The binder covered a mixed surface on a bacterial PIN domain-containing protein: a hydrophobic patch edged by basic side chains and, beside it, a region rich in aspartate and glutamate.

Target sequence: MNNFPNYVLDTNIFVSALLFKNSQPRQALDKARHQGNILMSQAIWQEIIQVLARPKFEKYVTAIERDLFLGWLAESVNFIEISKTIVACRDAKDDKFLELAVNGDAELIVSGDEDLLILNPFQEIAIVTVRQFLEME

Starting minibinder, 64 residues: MLSEKEIIELKEELEMLNEYLPPFDFMIEFNAEKGESGRRDYDLNKQFKKEAKKRIKEIKKLLQ

Modelled complex:
């Protein structure tokens, strides 16, 4: 039995962690990596790639820094195959986080997304903010 | 009356705030694109930007 908890982080956390190196989102990313398994799906990975590839993003982070972050992240997450679909969010684009959490047996989802937070708990999966996650033991 | 340690800490805080201020615009725009699902993070980043600007002005006044 795997004794490490499985975590889902929304896209904002990864983007903010890269943009704000000493921030709460970065602390949450580091905490999740050290205390458990960060789950990842192809859909969420592609969203991260698309966001970080935007021309405007280069004003804040060089392509080299972005690519080093993505390489590090790819080695730091557990990719999960999605077999069960979930339709629950008011915005269907957010269902992918619930799908990852269910298919990966996550203990919690960390997000500032109100459409996710109002569903807490989802099938016994906790949905918490970054601040709440950082306050947890 | 500020001590030398307090002045150093304020200058370090000012440097951090100036570094963080521009990326808030990216996060505000990104969350605005999500519509209602991004509303909480949109509002938070707008509030953080506002607080950062206010704190920058306050620090500059203290260091005069």
């Amino acid at each position: 039995m795997n004794n490490f908890p499985n975590y889902v982080l929304d896209t904002n956390i990864f983007v903010s962690a890269l943009l704000f190196k000493n921030s709460q989102p970065r602390q949450a990313l580091d905490k999740a990596r050290h205390q458990g398994n960060i789950l990842m799906s192809q859909a969420i990975w592609q969203e991260i790639i698309q966001v970080l590839a935007r021309p405007k993003f280069e004003k804040y982070v060089t392509a080299i820094e972005r690519d080093l972050f993505l390489g590090w992240l790819a080695e730091s997450v557990n990719f999960i195959e999605i077999s069960k679909t979930i339709v629950a969010c008011r915005d269907a684009k957010d269902d992918k986080f619930l799908e990852l959490a269910v298919n990966g047996d996550a203990e919690l989802i960390v997000s500032g997304d109100e459409d996710l937070l109002i569903l807490n708990p989802f099938q016994e999966i906790a949905i918490v903010t970054v601040r709440q996650f950082l306050e947890m033991e | 009356m500020l001590s030398e340690k307090e002045i150093i800490e304020l200058k370090e805080e000012l440097e951090m705030l100036n570094e963080y201020l521009p990326p808030f615009d990216f996060m505000i725009e990104f969350n605005a694109e999500k519509g209602e699902s991004g509303r909480r993070d949109y509002d938070l980043n707008k509030q953080f930007k506002k607080e950062a600007k206010k704190r920058i002005k306050e620090i500059k006044k203290l260091l005069q």

Binder helix 1 laid P23, F24, F26, M27 and F30 across the patch formed by target V15, L19, F20, V51, F57 and Y60. Helix 2 placed S37, R40 and D41 near the target stretch from G112 to D115. All structures and binding outcomes here came from computation, and none was measured. Each variant was built on, and compared with, the best design so far, called the incumbent.

## Variant 1: F30N+S37R

F30N+S37R was predicted to be deleterious. Binder F30 had rested against target N12 and V51, and binder S37 against target D115, but the variant could not be placed reliably. Either lost hydrophobic contact or crowding by arginine could have been responsible.

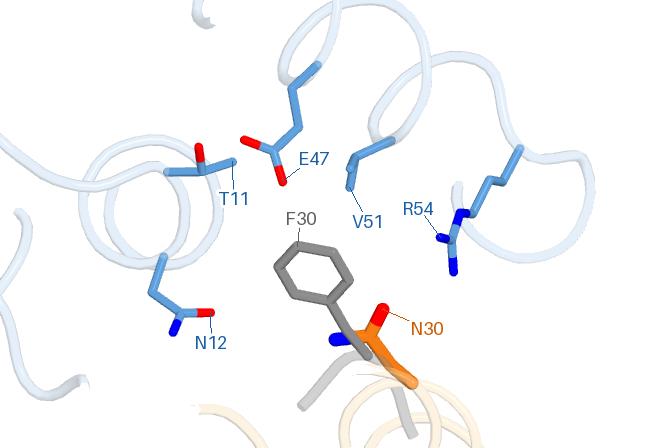
F30N, overlaid on the incumbent's pose near target N12 and V51, with the old side chain gray, the new one orange and target residues blue. Only one of the repeated predictions is pictured each time, with dashes for its possible hydrogen bonds; the discussion ignores those that don't recur across predictions.

## Variant 2: P22I+P23Q

With P22I+P23Q, the modelled interaction got weaker. Both prolines had touched target Y60, and binder P23 also met target L19 and F20. No dependable binding arrangement emerged, perhaps because replacing the prolines altered the local helix shape.

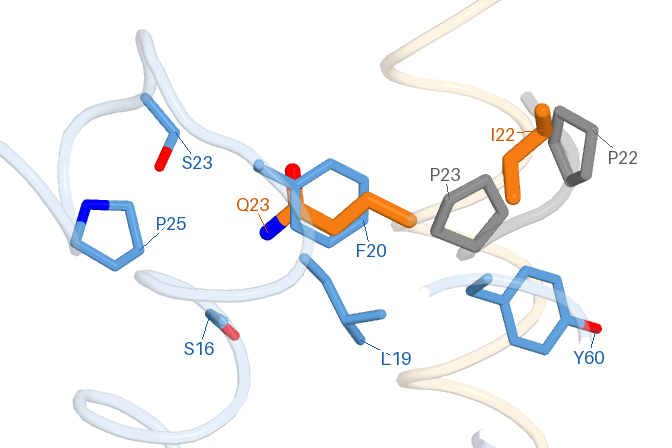
P22I+P23Q, overlaid on the incumbent's pose beside target L19, F20 and Y60.

## Variant 3: E29D+F30A

E29D+F30A was strongly disfavored by the calculation. Binder E29 had formed a salt bridge with target K56, while binder F30 covered target V51. The variant's placement was uncertain, but shortening both side chains plausibly left these partners out of reach.

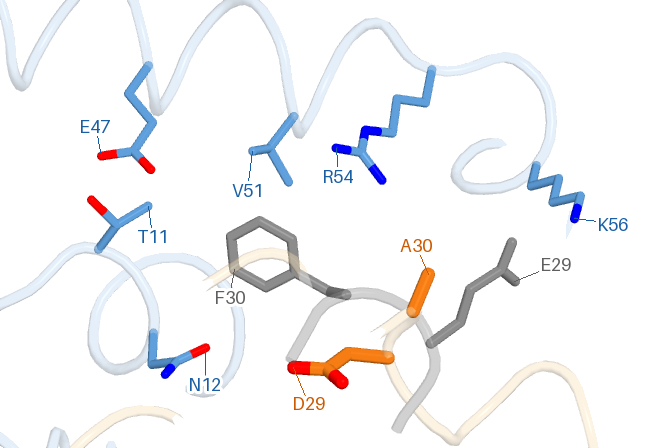
E29D+F30A, superimposed on the incumbent's pose near target N12, V51 and K56.

## Variant 4: F30L

F30L was expected to help, and it became the incumbent. Leucine kept the contact with target V51 and gave up the one with N12. Elsewhere, binder K34 gained a hydrogen bond to target N12, and binder F26 met target K56. A smaller hydrophobic residue may have left room for a polar partner to reach the asparagine.

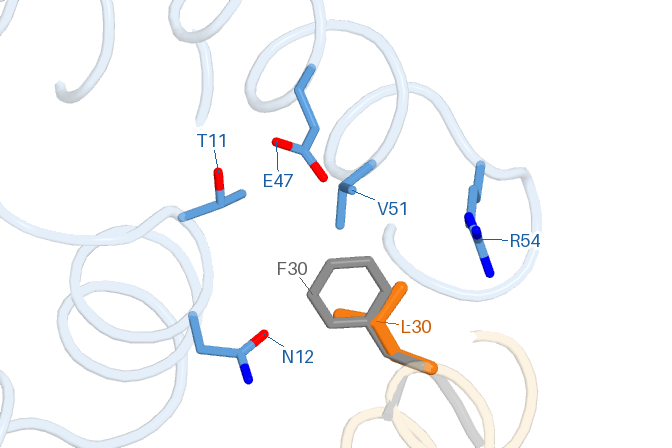
F30L beside target N12, V51 and R54.

## Variant 5: F26Y+E33I

The F26Y+E33I variant was expected to be a much weaker binder. Binder F26 had nestled among target V51, R54, K56, F57 and Y60, and binder E33 had paired with target R54. No convincing complex resulted. Burying a hydroxyl and removing a salt bridge were both possible costs.

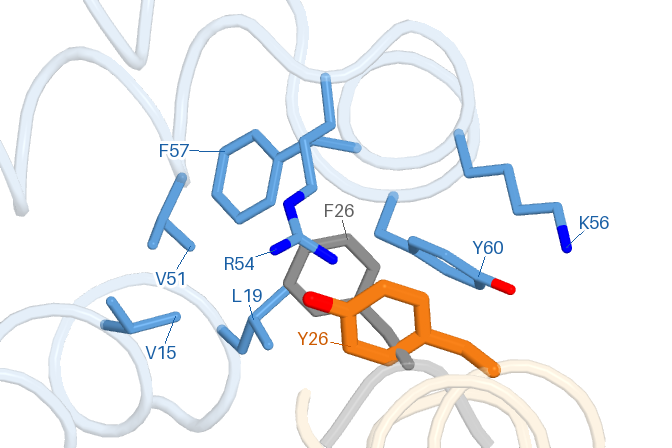
F26Y, overlaid on the incumbent's pose among target V51, F57 and Y60.

## Variant 6: F24Q

F24Q alone was predicted to be highly deleterious. The binder's ring had lain against target F20, and with glutamine the binder had no well-defined position. This suggested that the aromatic contact mattered and that a flexible amide could not replace it.

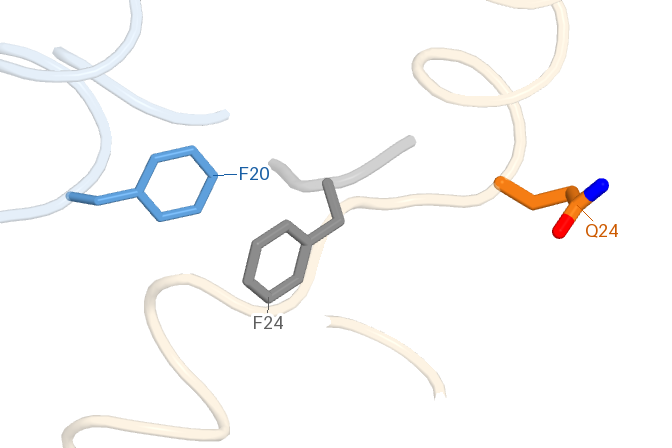
F24Q, superimposed on the incumbent's pose next to target F20.

## Variant 7: L30D

L30D made the modelled interaction much weaker. Leucine had covered target V51, and the aspartate variant gave no trustworthy complex. Stripping water from a carboxylate beside a hydrophobic residue was probably too costly, even with target R54 nearby.

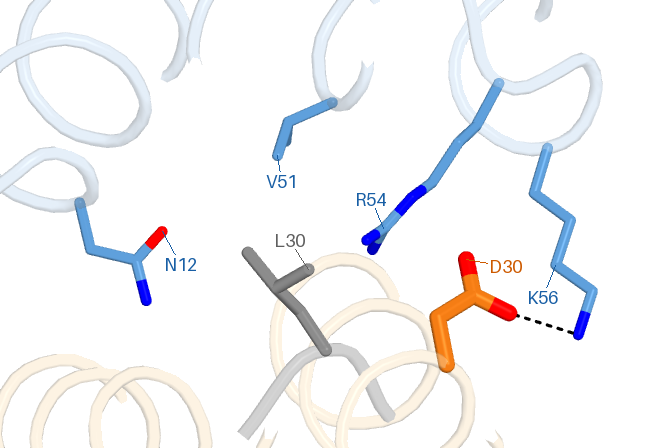
L30D with target N12, V51, R54 and K56.

## Variant 8: F24Y

The calculation favored F24Y, which was carried forward. Tyrosine preserved the packing against target F20, while binder R40 picked up contacts with target G112 and E114. Unlike glutamine, tyrosine added polarity while keeping the ring, although its local contacts did not explain the gain.

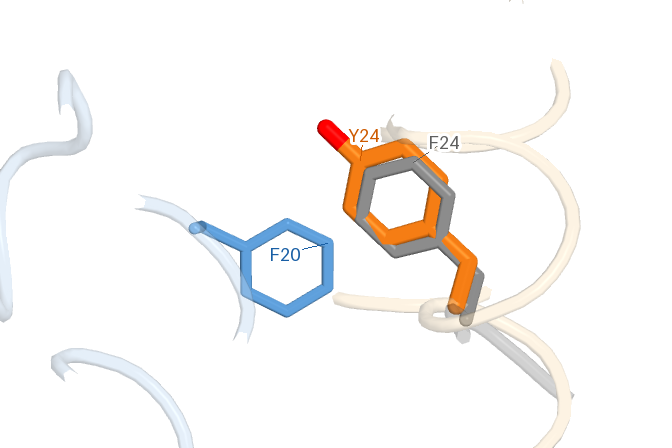
F24Y next to target F20.

## Variant 9: M16E

M16E was predicted to be neutral and was not kept. Methionine had made no consistent target contact, whereas glutamate touched target N22 and hydrogen-bonded to it. Such a bond at the rim may only have replaced bonds to water.

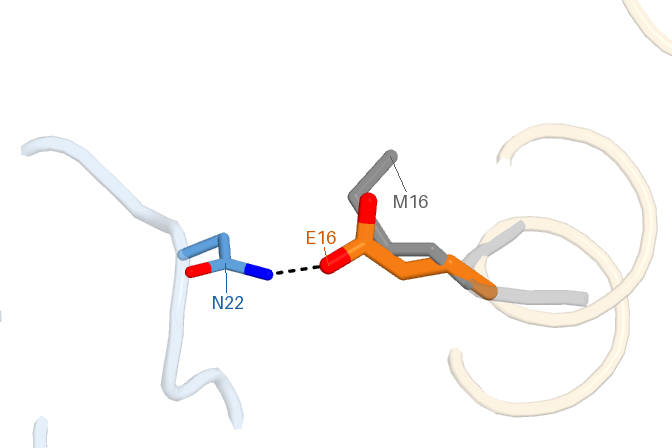
M16E beside target N22.

## Variant 10: Y20V+F26V

Y20V+F26V was expected to hurt greatly. Binder Y20 had leaned on target F20 and bonded to the backbone of target K21 and N22, while binder F26 sat in the hydrophobic patch. The variant lacked a reliable placement. Valine, short and poorly suited to helices, probably could not fill the space left by these rings.

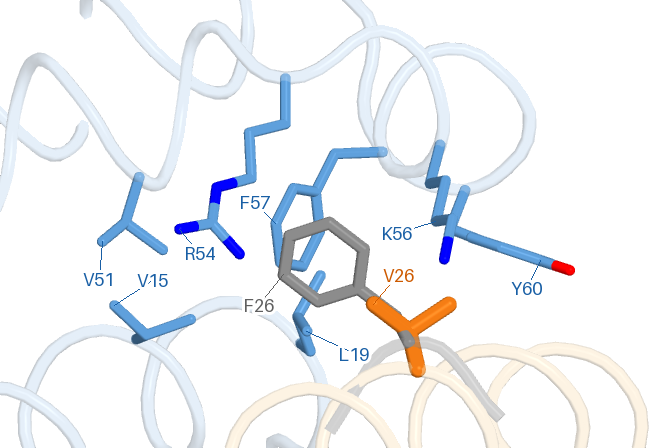
F26V among target L19, V51, F57 and Y60.

## Variant 11: S37D+D41A

The modelled interaction became far weaker with S37D+D41A. Binder S37 had touched target D115, and binder D41 had hydrogen-bonded to target N12 despite lying near target D10. The new geometry was uncertain, but alanine could not make that side-chain bond, and the added aspartate risked repulsion.

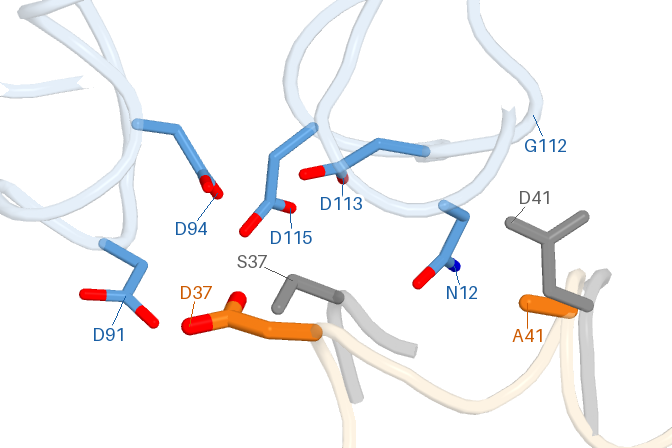
S37D+D41A, overlaid on the incumbent's pose near target N12, G112 and D115.

## Variant 12: R40Y

R40Y was disfavored by the calculation. Tyrosine still touched target G112 but exchanged the contact with target E114 for one with T129. Losing a positive charge beside this acidic stretch was a likely cost.

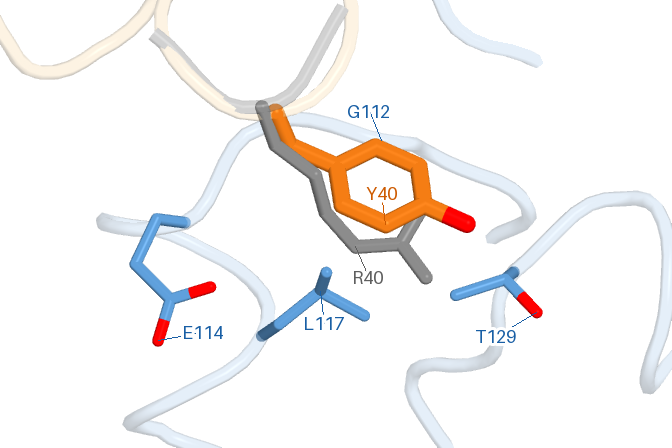
R40Y with target G112, E114, L117 and T129.

## Variant 13: P23K+E36R

P23K+E36R was expected to be a much stronger binder and took over as incumbent. Binder K23 retained proline's contacts with target L19, F20 and Y60 and added a hydrogen bond to the L19 backbone. Binder E36 had only grazed target R90; arginine lay against it, despite their like charges, and formed a salt bridge with target D115. Binder S37 traded its D115 contact for hydrogen bonds to target D91 and D94. Both mutations added plausible interactions, so neither could take sole credit.

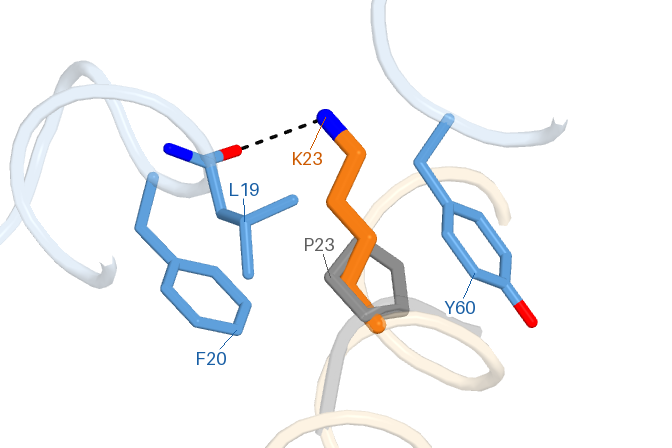
P23K against target L19, F20 and Y60.

## Variant 14: K23R+L30M

K23R+L30M was predicted to be deleterious. Both positions kept their partners, and arginine even added a hydrogen bond to the backbone of target Y60. However, binder Y20 lost its bond to the target N22 backbone, and binder F26 and M27 lost contact with target K56 and V15, respectively. The longer side chains may have nudged the helix out of its fit.

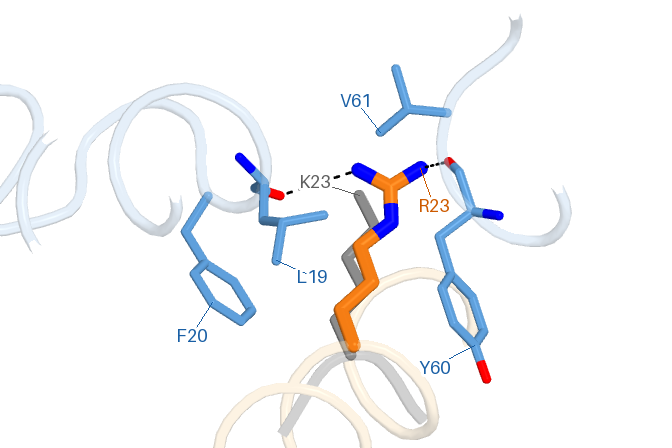
K23R near target L19, F20, Y60 and V61.

## Variant 15: M16E+F48N

M16E+F48N strengthened the modelled interaction, and both mutations were kept. Glutamate again hydrogen-bonded to target N22, which methionine had only brushed. Binder position 48 made no lasting target contact before or after, and binder S37 returned from target D91 and D94 to D115. Since M16E alone had been neutral earlier, the gain could have reflected F48N or the changed background; the contacts did not settle which.

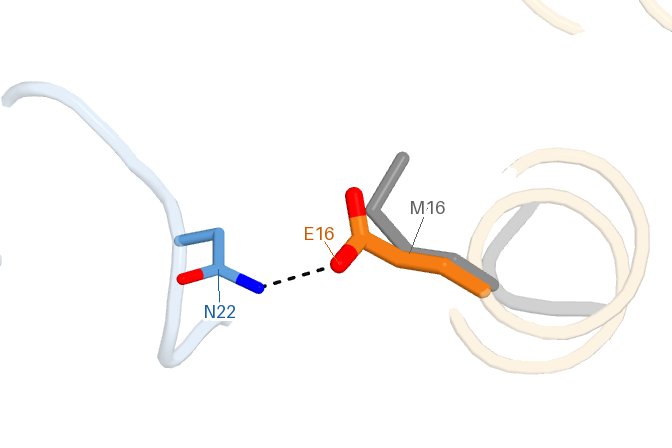
M16E next to target N22.

## Variant 16: Y24F+S37D

Y24F+S37D was expected to hurt. Phenylalanine still met target F20 but reversed a previously favored mutation. Binder S37 had touched target D115 and shared a backbone hydrogen bond with target E114. Aspartate instead formed a salt bridge with target R90 while sitting close to target D91, D94, D113 and D115, whose repulsion may have outweighed it.

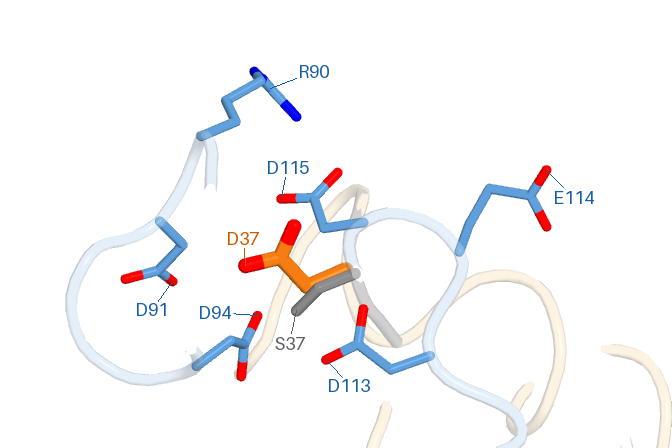
S37D among target R90, D91, D94, D113 and D115.

## The final design and what the target wanted

The best design carried M16E+P23K+F24Y+L30 in place of F30, together with E36R+F48N. It was predicted to bind far more strongly than the starting design, with a confidently modelled interface.

Final sequence: MLSEKEIIELKEELEELNEYLPKYDFMIELNAEKGRSGRRDYDLNKQNKKEAKKRIKEIKKLLQ

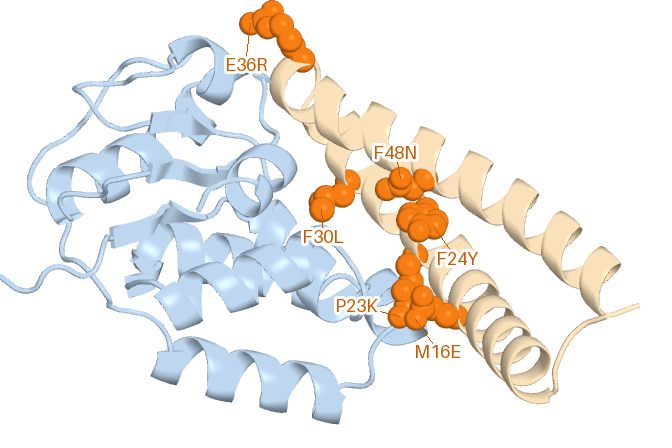
The final complex, with the target pale blue, the binder pale orange and side chains that differ from the start as orange spheres.

On binder helix 1, the predictions favored close hydrophobic packing: an aromatic ring at 24, preferably tyrosine, against target F20, and leucine at 30 against target V51. Binder Y20 and F26 also appeared worth keeping, although they were only changed in double mutants, and M27 lay on the patch but went untested. Around this core, the favored design used lysine at 23 to combine packing with a backbone hydrogen bond, and glutamates at 29 and 33 to pair with target K56 and R54.

On binder helix 2, the predictions favored arginines at 36 and 40 facing the acidic region, with a small, neutral serine at 37. Binder D41 joined N31 and K34 of helix 1 in hydrogen bonding to target N12.

The calculations disfavored variants that removed the rings at binder positions 20, 24 or 26, put a tiny or polar residue at 30, or placed either charge at 37. A new hydrogen bond or salt bridge was not enough by itself, particularly when it came with like-charged neighbors or lost packing elsewhere.